# Side-chain replacements in a minibinder against a YtzH-like protein

The target is a YtzH-like protein from Bacillaceae, and the sequence used here may be one domain of it.

Target sequence: MPIDHKHQLMILHDILQNHQIDCCGSTSEYEQLSRLAKALMNNDQMSDQAKAILQEIDSYSSNGTKQPDFNRYINDNQAQLTQWVDSINQLS

The site is a mostly helical surface, together with the target's N-terminal loop. An 85-residue minibinder lies against it using two helices.

Starting binder sequence: SKEVRERLLKALEEARKIRKEARGVRRRKKRRGEGKMAEEIAELMTKVFIQFEVAINAFMETGNAKEEIEELEGLLEELVELISQ

Backbone model:
């Protein structure tokens, strides 16, 4: 199996799922999510629909680095996290 | 190289398994008032996932990630030891 953008998507999925399940995050995780989302958006193999979802995730992640309480921020975004995790599963 | 790719895929699968286990241990430590240990586990989990990304990127760019994979494997060993206490 080749190593490619699907593995970057797997990391992004796993971090988002951890936020969804554990309601815990860190500045470093948000920075990593943002990096991964940006890299995937620049990949020409990603559909326009996928890039729109990744844009939303990048916005969530960039704002996440600024949050004083990651638990509260994650709880406030639970509906979006669920939708993004489901969407990424359909993309892979 | 095939050998490097297979080693990275194995390390990725191990990292995902260990992260799930570490998450459970971290939550138990937090509930038991061992917040410092829970924080150490969380920090090491973050390092593992950052090195995960580093190794994937190196392999995608050059086809070689031997040094990056060795670092990832070392971090995984540290995490296993930490959560086994």
């Amino acid at each position: 199996m080749p190593i490619d953008h699907k593995h970057q998507l797997m990391i992004l999925h796993d971090i988002l799922q951890n936020h969804q399940i554990d309601c815990c995050g860190s500045t470093s995780e948000y920075e990593q999510l943002s990096r991964l989302a940006k890299a995937l958006m620049n990949n020409d193999q990603m559909s326009d629909q996928a890039k729109a979802i990744l844009q939303e995730i990048d916005s969530y992640s960039s704002n996440g680095t600024k949050q004083p309480d990651f638990n509260r921020y994650i709880n406030d975004n639970q509906a979006q996290l669920t939708q993004w995790v489901d969407s990424i599963n359909q993309l892979s | 190289s095939k050998e490097v790719r297979e080693r990275l895929l194995k390390a990725l699968e191990e990292a995902r398994k260990i992260r799930k286990e570490a998450r459970g241990v971290r939550r138990r430590k937090k509930r038991r008032g061992e917040g410092k240990m829970a924080e150490e586990i969380a920090e090491l989990m973050t390092k593992v996932f950052i090195q995960f990304e580093v190794a994937i990127n190196a392999f995608m760019e050059t086809g070689n990630a031997k040094e990056e994979i060795e670092e990832l494997e070392g971090l995984l060993e540290e995490l296993v030891e930490l959560i086994s206490q």

On the target, M1, I3, M10, I11 and L36 offer nonpolar surface, while H7, Q8, N18 and Q32 can form hydrogen bonds. D14, D22 and E29 are acidic, and R35 is basic.

All structures and binding outcomes here are predictions from a computed model, not measurements. Each round makes one replacement in the reference, meaning the best binder so far, and is compared with it.

## Round 1: E to Y at position 53

Replacing E with Y at position 53 is predicted to destabilize the complex severely. In the reference, this residue of the binder's second helix forms a hydrogen bond with target Q32 and a salt bridge with R35, and rests against L36. With tyrosine, the binder cannot be placed reliably. Lost charge pairing and added bulk are both plausible causes. E53 stays.

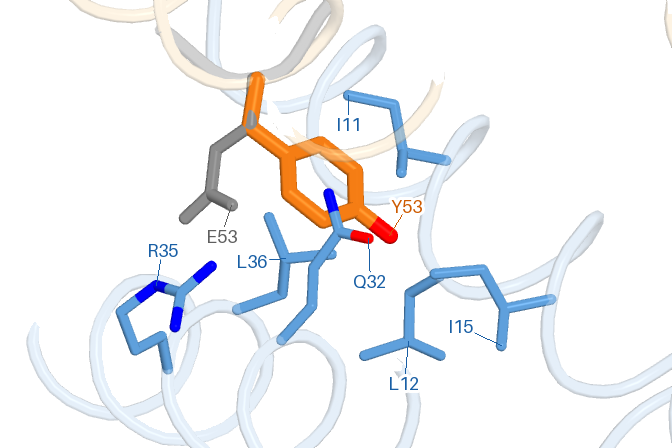
E to Y at position 53, overlaid on the reference pose, with the old side chain gray, the new one orange, and target residues including Q32, R35 and L36 blue. Throughout, dashed lines are the polar contacts of just the one model drawn; a bond that most other predictions lack is treated as absent in the text.

## Round 2: R to K at position 23

Predicted affinity falls with R to K at position 23, in the first helix. The arginine hydrogen-bonds to target N18 and lies against D22, whereas lysine only grazes D14, Q17 and N18. Binder L12 also loses contact with target M10. Both side chains are positive, so the difference probably lies in arginine's longer reach and broad hydrogen-bonding tip. The reference keeps R23.

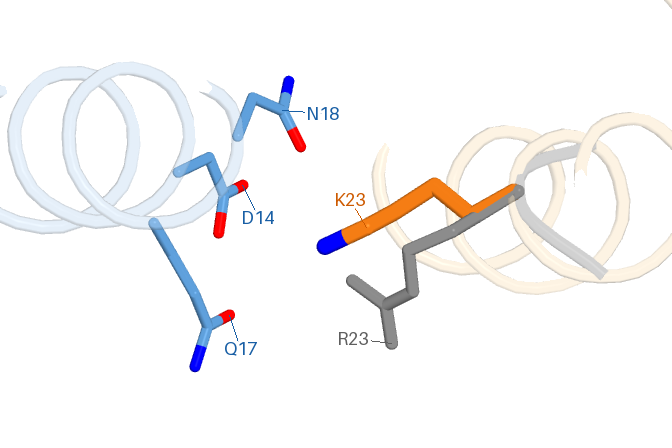
R to K at position 23 near target D14, Q17 and N18, with the old binder overlaid on the new pose.

## Round 3: N to S at position 57

With N to S at position 57, the modelled interaction gets weaker. N57, on the binder's second helix, hydrogen-bonds to target Q8. The serine variant sits differently, touching target I11 and Q32 and hydrogen-bonding to the latter. New contacts need not mean a better interface: the bond to Q8 may help hold a more favorable overall arrangement. N57 is retained.

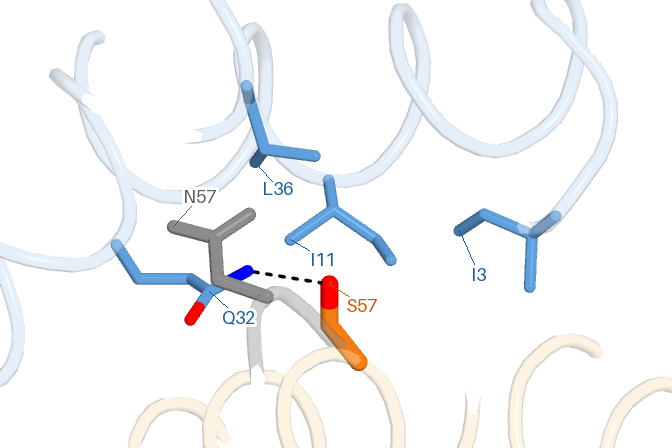
N to S at position 57 with target I3, I11, Q32 and L36, the old binder overlaid on the new pose.

## Round 4: M to K at position 60

M to K at position 60 is predicted to weaken binding. From the second helix, methionine covers target I3, D4 and Q8, while lysine merely brushes I3 and Q8. Binder F49 gains contact with target I11, but binder L9, R26 and I56 lose their contacts with target M1, D22 and I11, respectively. A charged tip seems less suited than methionine to this partly nonpolar patch. The replacement is dropped.

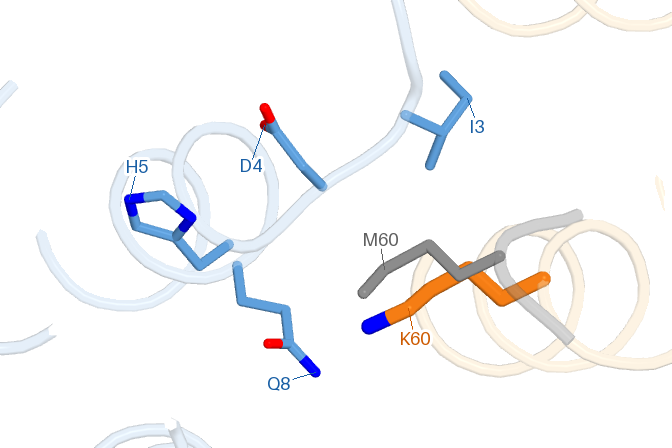
M to K at position 60 beside target I3, D4, H5 and Q8.

## Round 5: T to Y at position 46

Predicted affinity decreases sharply with T to Y at position 46. This second-helix threonine sits at the edge of the interface, just reaching target S26, S28 and E29. The tyrosine variant has no dependable bound arrangement, so its contacts cannot explain the result. One possibility is that there is too little room for a ring. T46 remains.

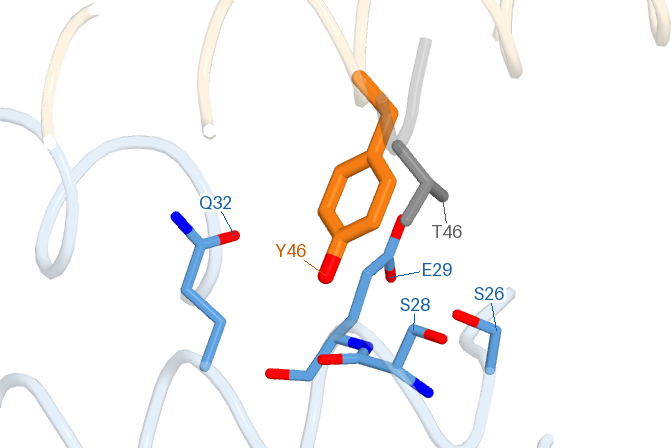
T to Y at position 46, overlaid on the reference pose, near target S26, S28, E29 and Q32.

## Round 6: F to M at position 52

F to M at position 52 is predicted to strengthen binding greatly. Both side chains extend from the second helix to lie against target I11, and the only contact change elsewhere is the loss of binder R26's salt bridge to target D22. The contacts therefore do not explain the gain. Perhaps flexible methionine fits around the branched isoleucine more easily than a rigid ring does. The M52 variant becomes the reference.

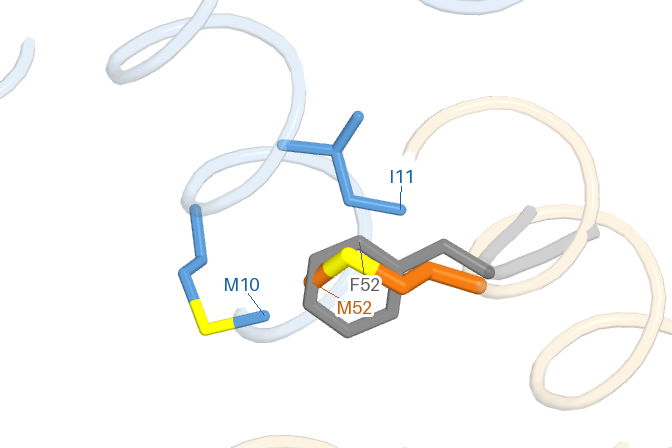
F to M at position 52 beside target M10 and I11.

## Round 7: R to E at position 27

The modelled interaction gets much weaker with R to E at position 27. Arginine, on the first helix, forms a salt bridge with target D22. Glutamate finds no lasting partner, and the binder adopts a different pose. The charge reversal likely turns attraction to D22 into repulsion. R27 stays.

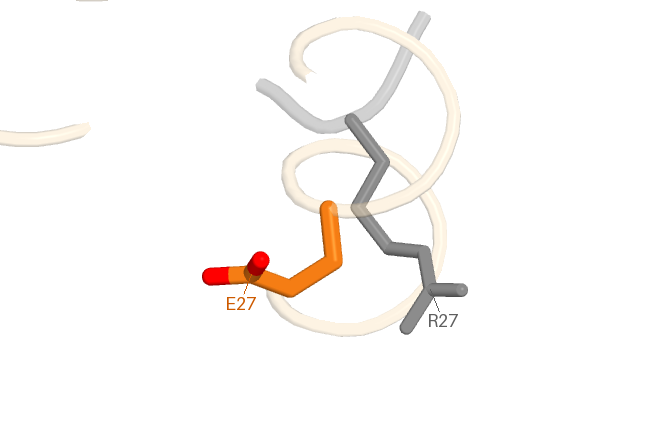
R to E at position 27, with the old binder overlaid on the new pose and no target residue near enough to draw.

## Round 8: T to H at position 46

For T to H at position 46, predicted affinity falls steeply. In the current reference, threonine hydrogen-bonds to target E29. With histidine the binder sits differently, and the ring only skims target N18 and D22. Taken with the tyrosine result, this suggests that the position suits a small polar side chain better than an aromatic one. T46 is kept.

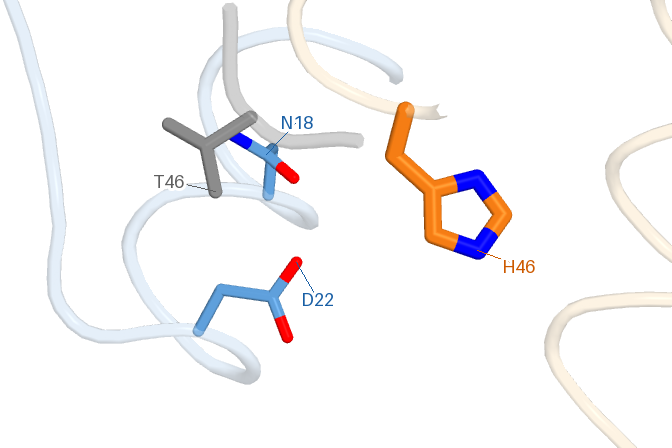
T to H at position 46 near target N18 and D22, with the old binder overlaid on the new pose.

## Round 9: I to N at position 56

Changing I to N at position 56 is predicted to destabilize the complex greatly. Isoleucine, on the second helix, nestles against target I3, H7 and I11. The asparagine variant yields no trustworthy placement on the target. A short polar side chain probably covers this largely nonpolar patch poorly, and asparagine is also less favorable in a helix. The reference keeps I56.

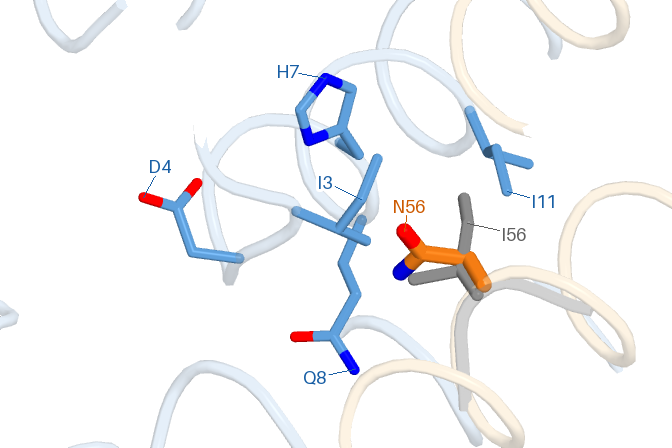
I to N at position 56, overlaid on the reference pose, with target I3, D4, H7, Q8 and I11.

## Round 10: R to Y at position 16

Predicted affinity decreases with R to Y at position 16. This first-helix arginine lies along target M10 and forms a salt bridge with D14, and tyrosine keeps only the M10 contact. Binder L9, L12 and R23 also lose their packing against target H7, M10 and D22, respectively. The cost may come from this wider loosening of the helix, so it cannot be assigned to the salt bridge alone. R16 remains.

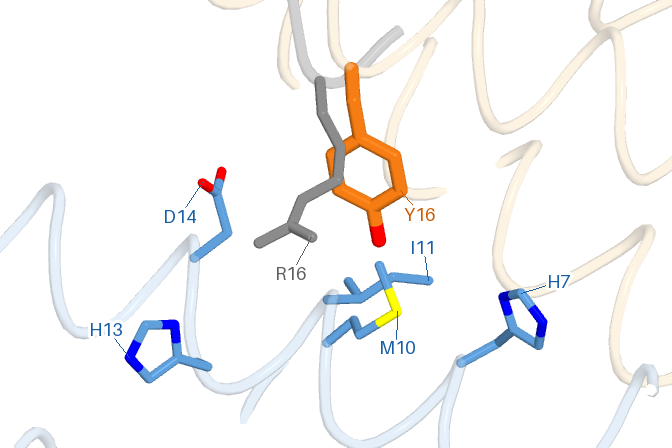
R to Y at position 16 among target H7, M10, I11, H13 and D14.

## Round 11: R to W at position 26

Predicted affinity rises with R to W at position 26. In the reference, this first-helix arginine hardly reaches target D22 and the loop residue C24, while tryptophan rests against both. Binder R23 shifts its packing from target D22 to N18, and binder F49 gains target I11. Binder L12 loses target M10, and binder T46 loses its hydrogen bond to target E29.

The broad indole ring plausibly helps by covering surface that arginine leaves open. W26 is carried forward with M52.

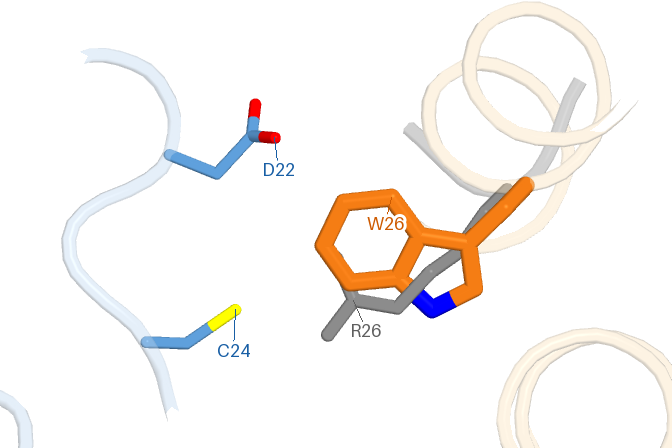
R to W at position 26 beside target D22 and C24.

## Round 12: E to M at position 53

E to M at position 53 is predicted to weaken binding drastically. Methionine preserves the contact with target L36 but gives up the hydrogen bond to Q32 and the salt bridge to R35. Binder F49 and I50 now lean on target Q32, while F49 loses its backbone hydrogen bond to that residue and its contact with target D14. Since both tyrosine and methionine fare badly, the carboxylate's polar bonds appear to be what matters. E53 is retained.

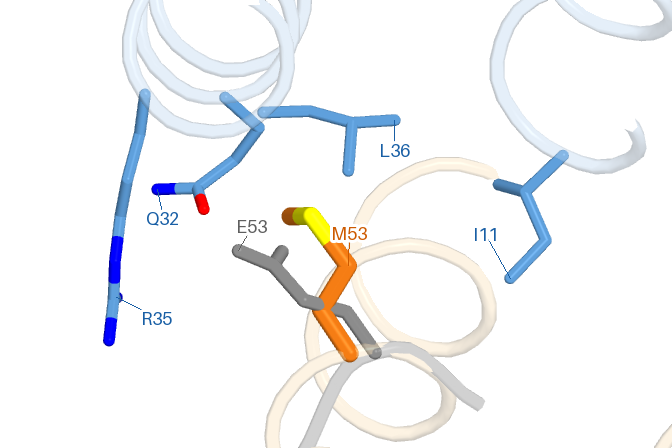
E to M at position 53 with target I11, Q32, R35 and L36.

## Round 13: R to L at position 27

With R to L at position 27, the modelled interaction gets weaker. Leucine still touches target D22 but cannot pair with its charge. Binder L12, R23 and I56 gain packing against target M10, D22 and I11, respectively, without making up the difference. The variants here fit an electrostatic reading: positive is preferred, neutral costs something, and negative costs much more. R27 stays.

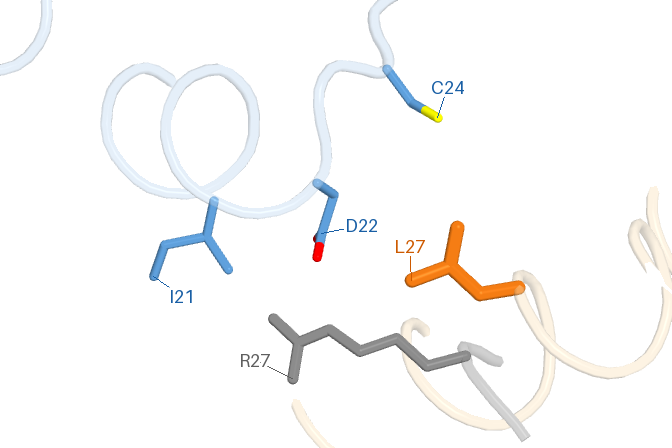
R to L at position 27 near target I21, D22 and C24.

## Round 14: R to F at position 16

R to F at position 16 leaves predicted affinity about the same. Phenylalanine keeps the contact with target M10 and trades the D14 salt bridge for contact with I11. Nonpolar packing can apparently compensate for the charge pair. Tyrosine, tried in an earlier reference, does not gain I11, which may explain why the two rings fare differently. The reference is unchanged.

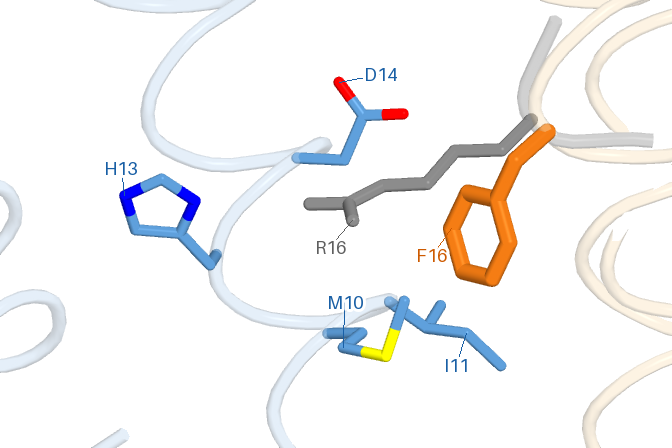
R to F at position 16 beside target M10, I11, H13 and D14.

## Round 15: I to R at position 56

The modelled interaction holds roughly steady with I to R at position 56. In this reference, isoleucine rests on target H7. Arginine lies against target I3 and Q8, and hydrogen-bonds to Q8 and to the backbone of I3 and D4. The binder shifts: its L12, R16 and R19 gain contacts with target H7, I11 and Q32, while its L9, W26 and F49 lose those with target M1, D22 and D14.

Unlike asparagine, arginine may be long enough to pack while reaching polar partners. Gains and losses seem to cancel, and I56 is kept.

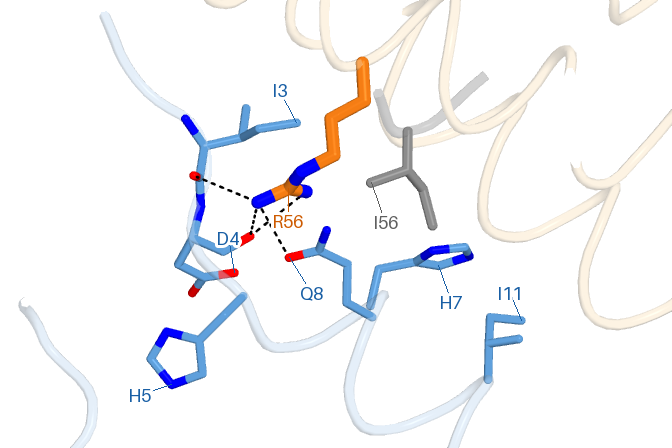
I to R at position 56 among target I3, D4, H5, H7, Q8 and I11.

## Round 16: F to A at position 49

F to A at position 49 is predicted to stabilize the complex. This second-helix phenylalanine presses against target I11, D14 and I15, and has a backbone hydrogen bond with Q32. Alanine keeps only the hydrogen bond, so the contacts alone do not account for the gain. Removing the ring may relieve crowding beside the charged D14, and alanine also favors helices. A49 is carried forward.

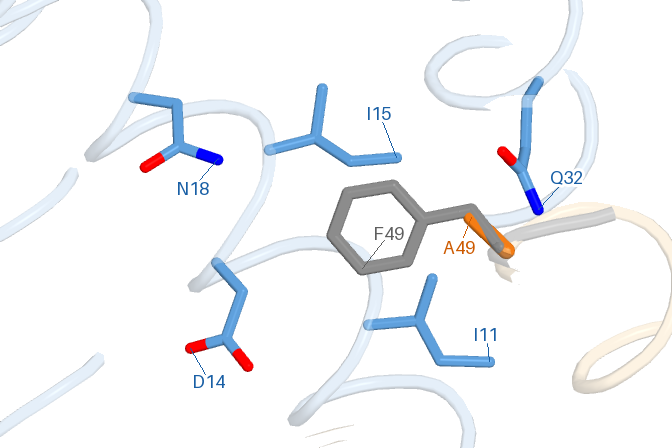
F to A at position 49 with target I11, D14, I15, N18 and Q32.

## The resulting design

The best design combines F to M at position 52, R to W at position 26 and F to A at position 49. Its predicted affinity is far higher than that of the starting binder, and its interface is modelled with confidence.

Final binder sequence: SKEVRERLLKALEEARKIRKEARGVWRRKKRRGEGKMAEEIAELMTKVAIQMEVAINAFMETGNAKEEIEELEGLLEELVELISQ

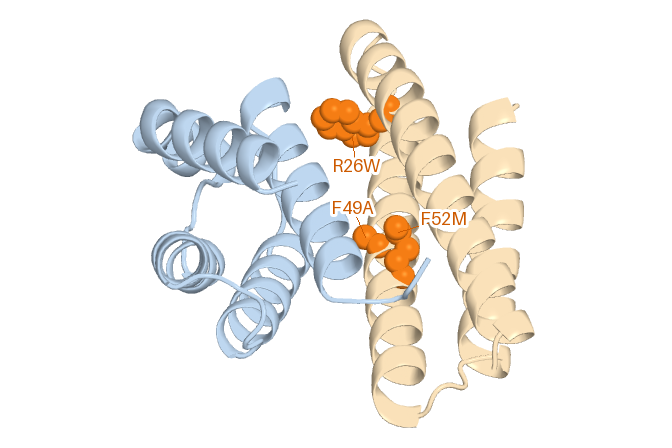
The whole final complex, with the target pale blue, the binder pale orange, and the side chains that differ from the start as orange spheres.

## What this target wants from a binder

The predictions favor specific polar partners on both binder helices. Glutamate at 53 meets target Q32 and R35, arginines at 23 and 27 engage the region of target N18 and D22, and asparagine at 57 bonds to target Q8.

They also favor nonpolar side chains of suitable shape: methionine at 52 against target I11, methionine at 60 against I3 and D4, tryptophan at 26 over D22 and C24, and a small alanine at 49. Binder R5, L8, L9, L12 and F59 cover the target's N-terminal region, though their preferences are untested. Position 16 accepts arginine or phenylalanine, and position 56 accepts isoleucine or, with a shifted pose, arginine.

The largest predicted penalties come from removing the carboxylate at 53, reversing the charge at 27, placing a ring at 46 or putting asparagine at 56. Lysine at 23 or 60, leucine at 27, serine at 57 and tyrosine at 16 are also disfavored. Bulk has to be judged by position, since the predictions reward an aromatic ring at 26 and the replacement of one at both 49 and 52.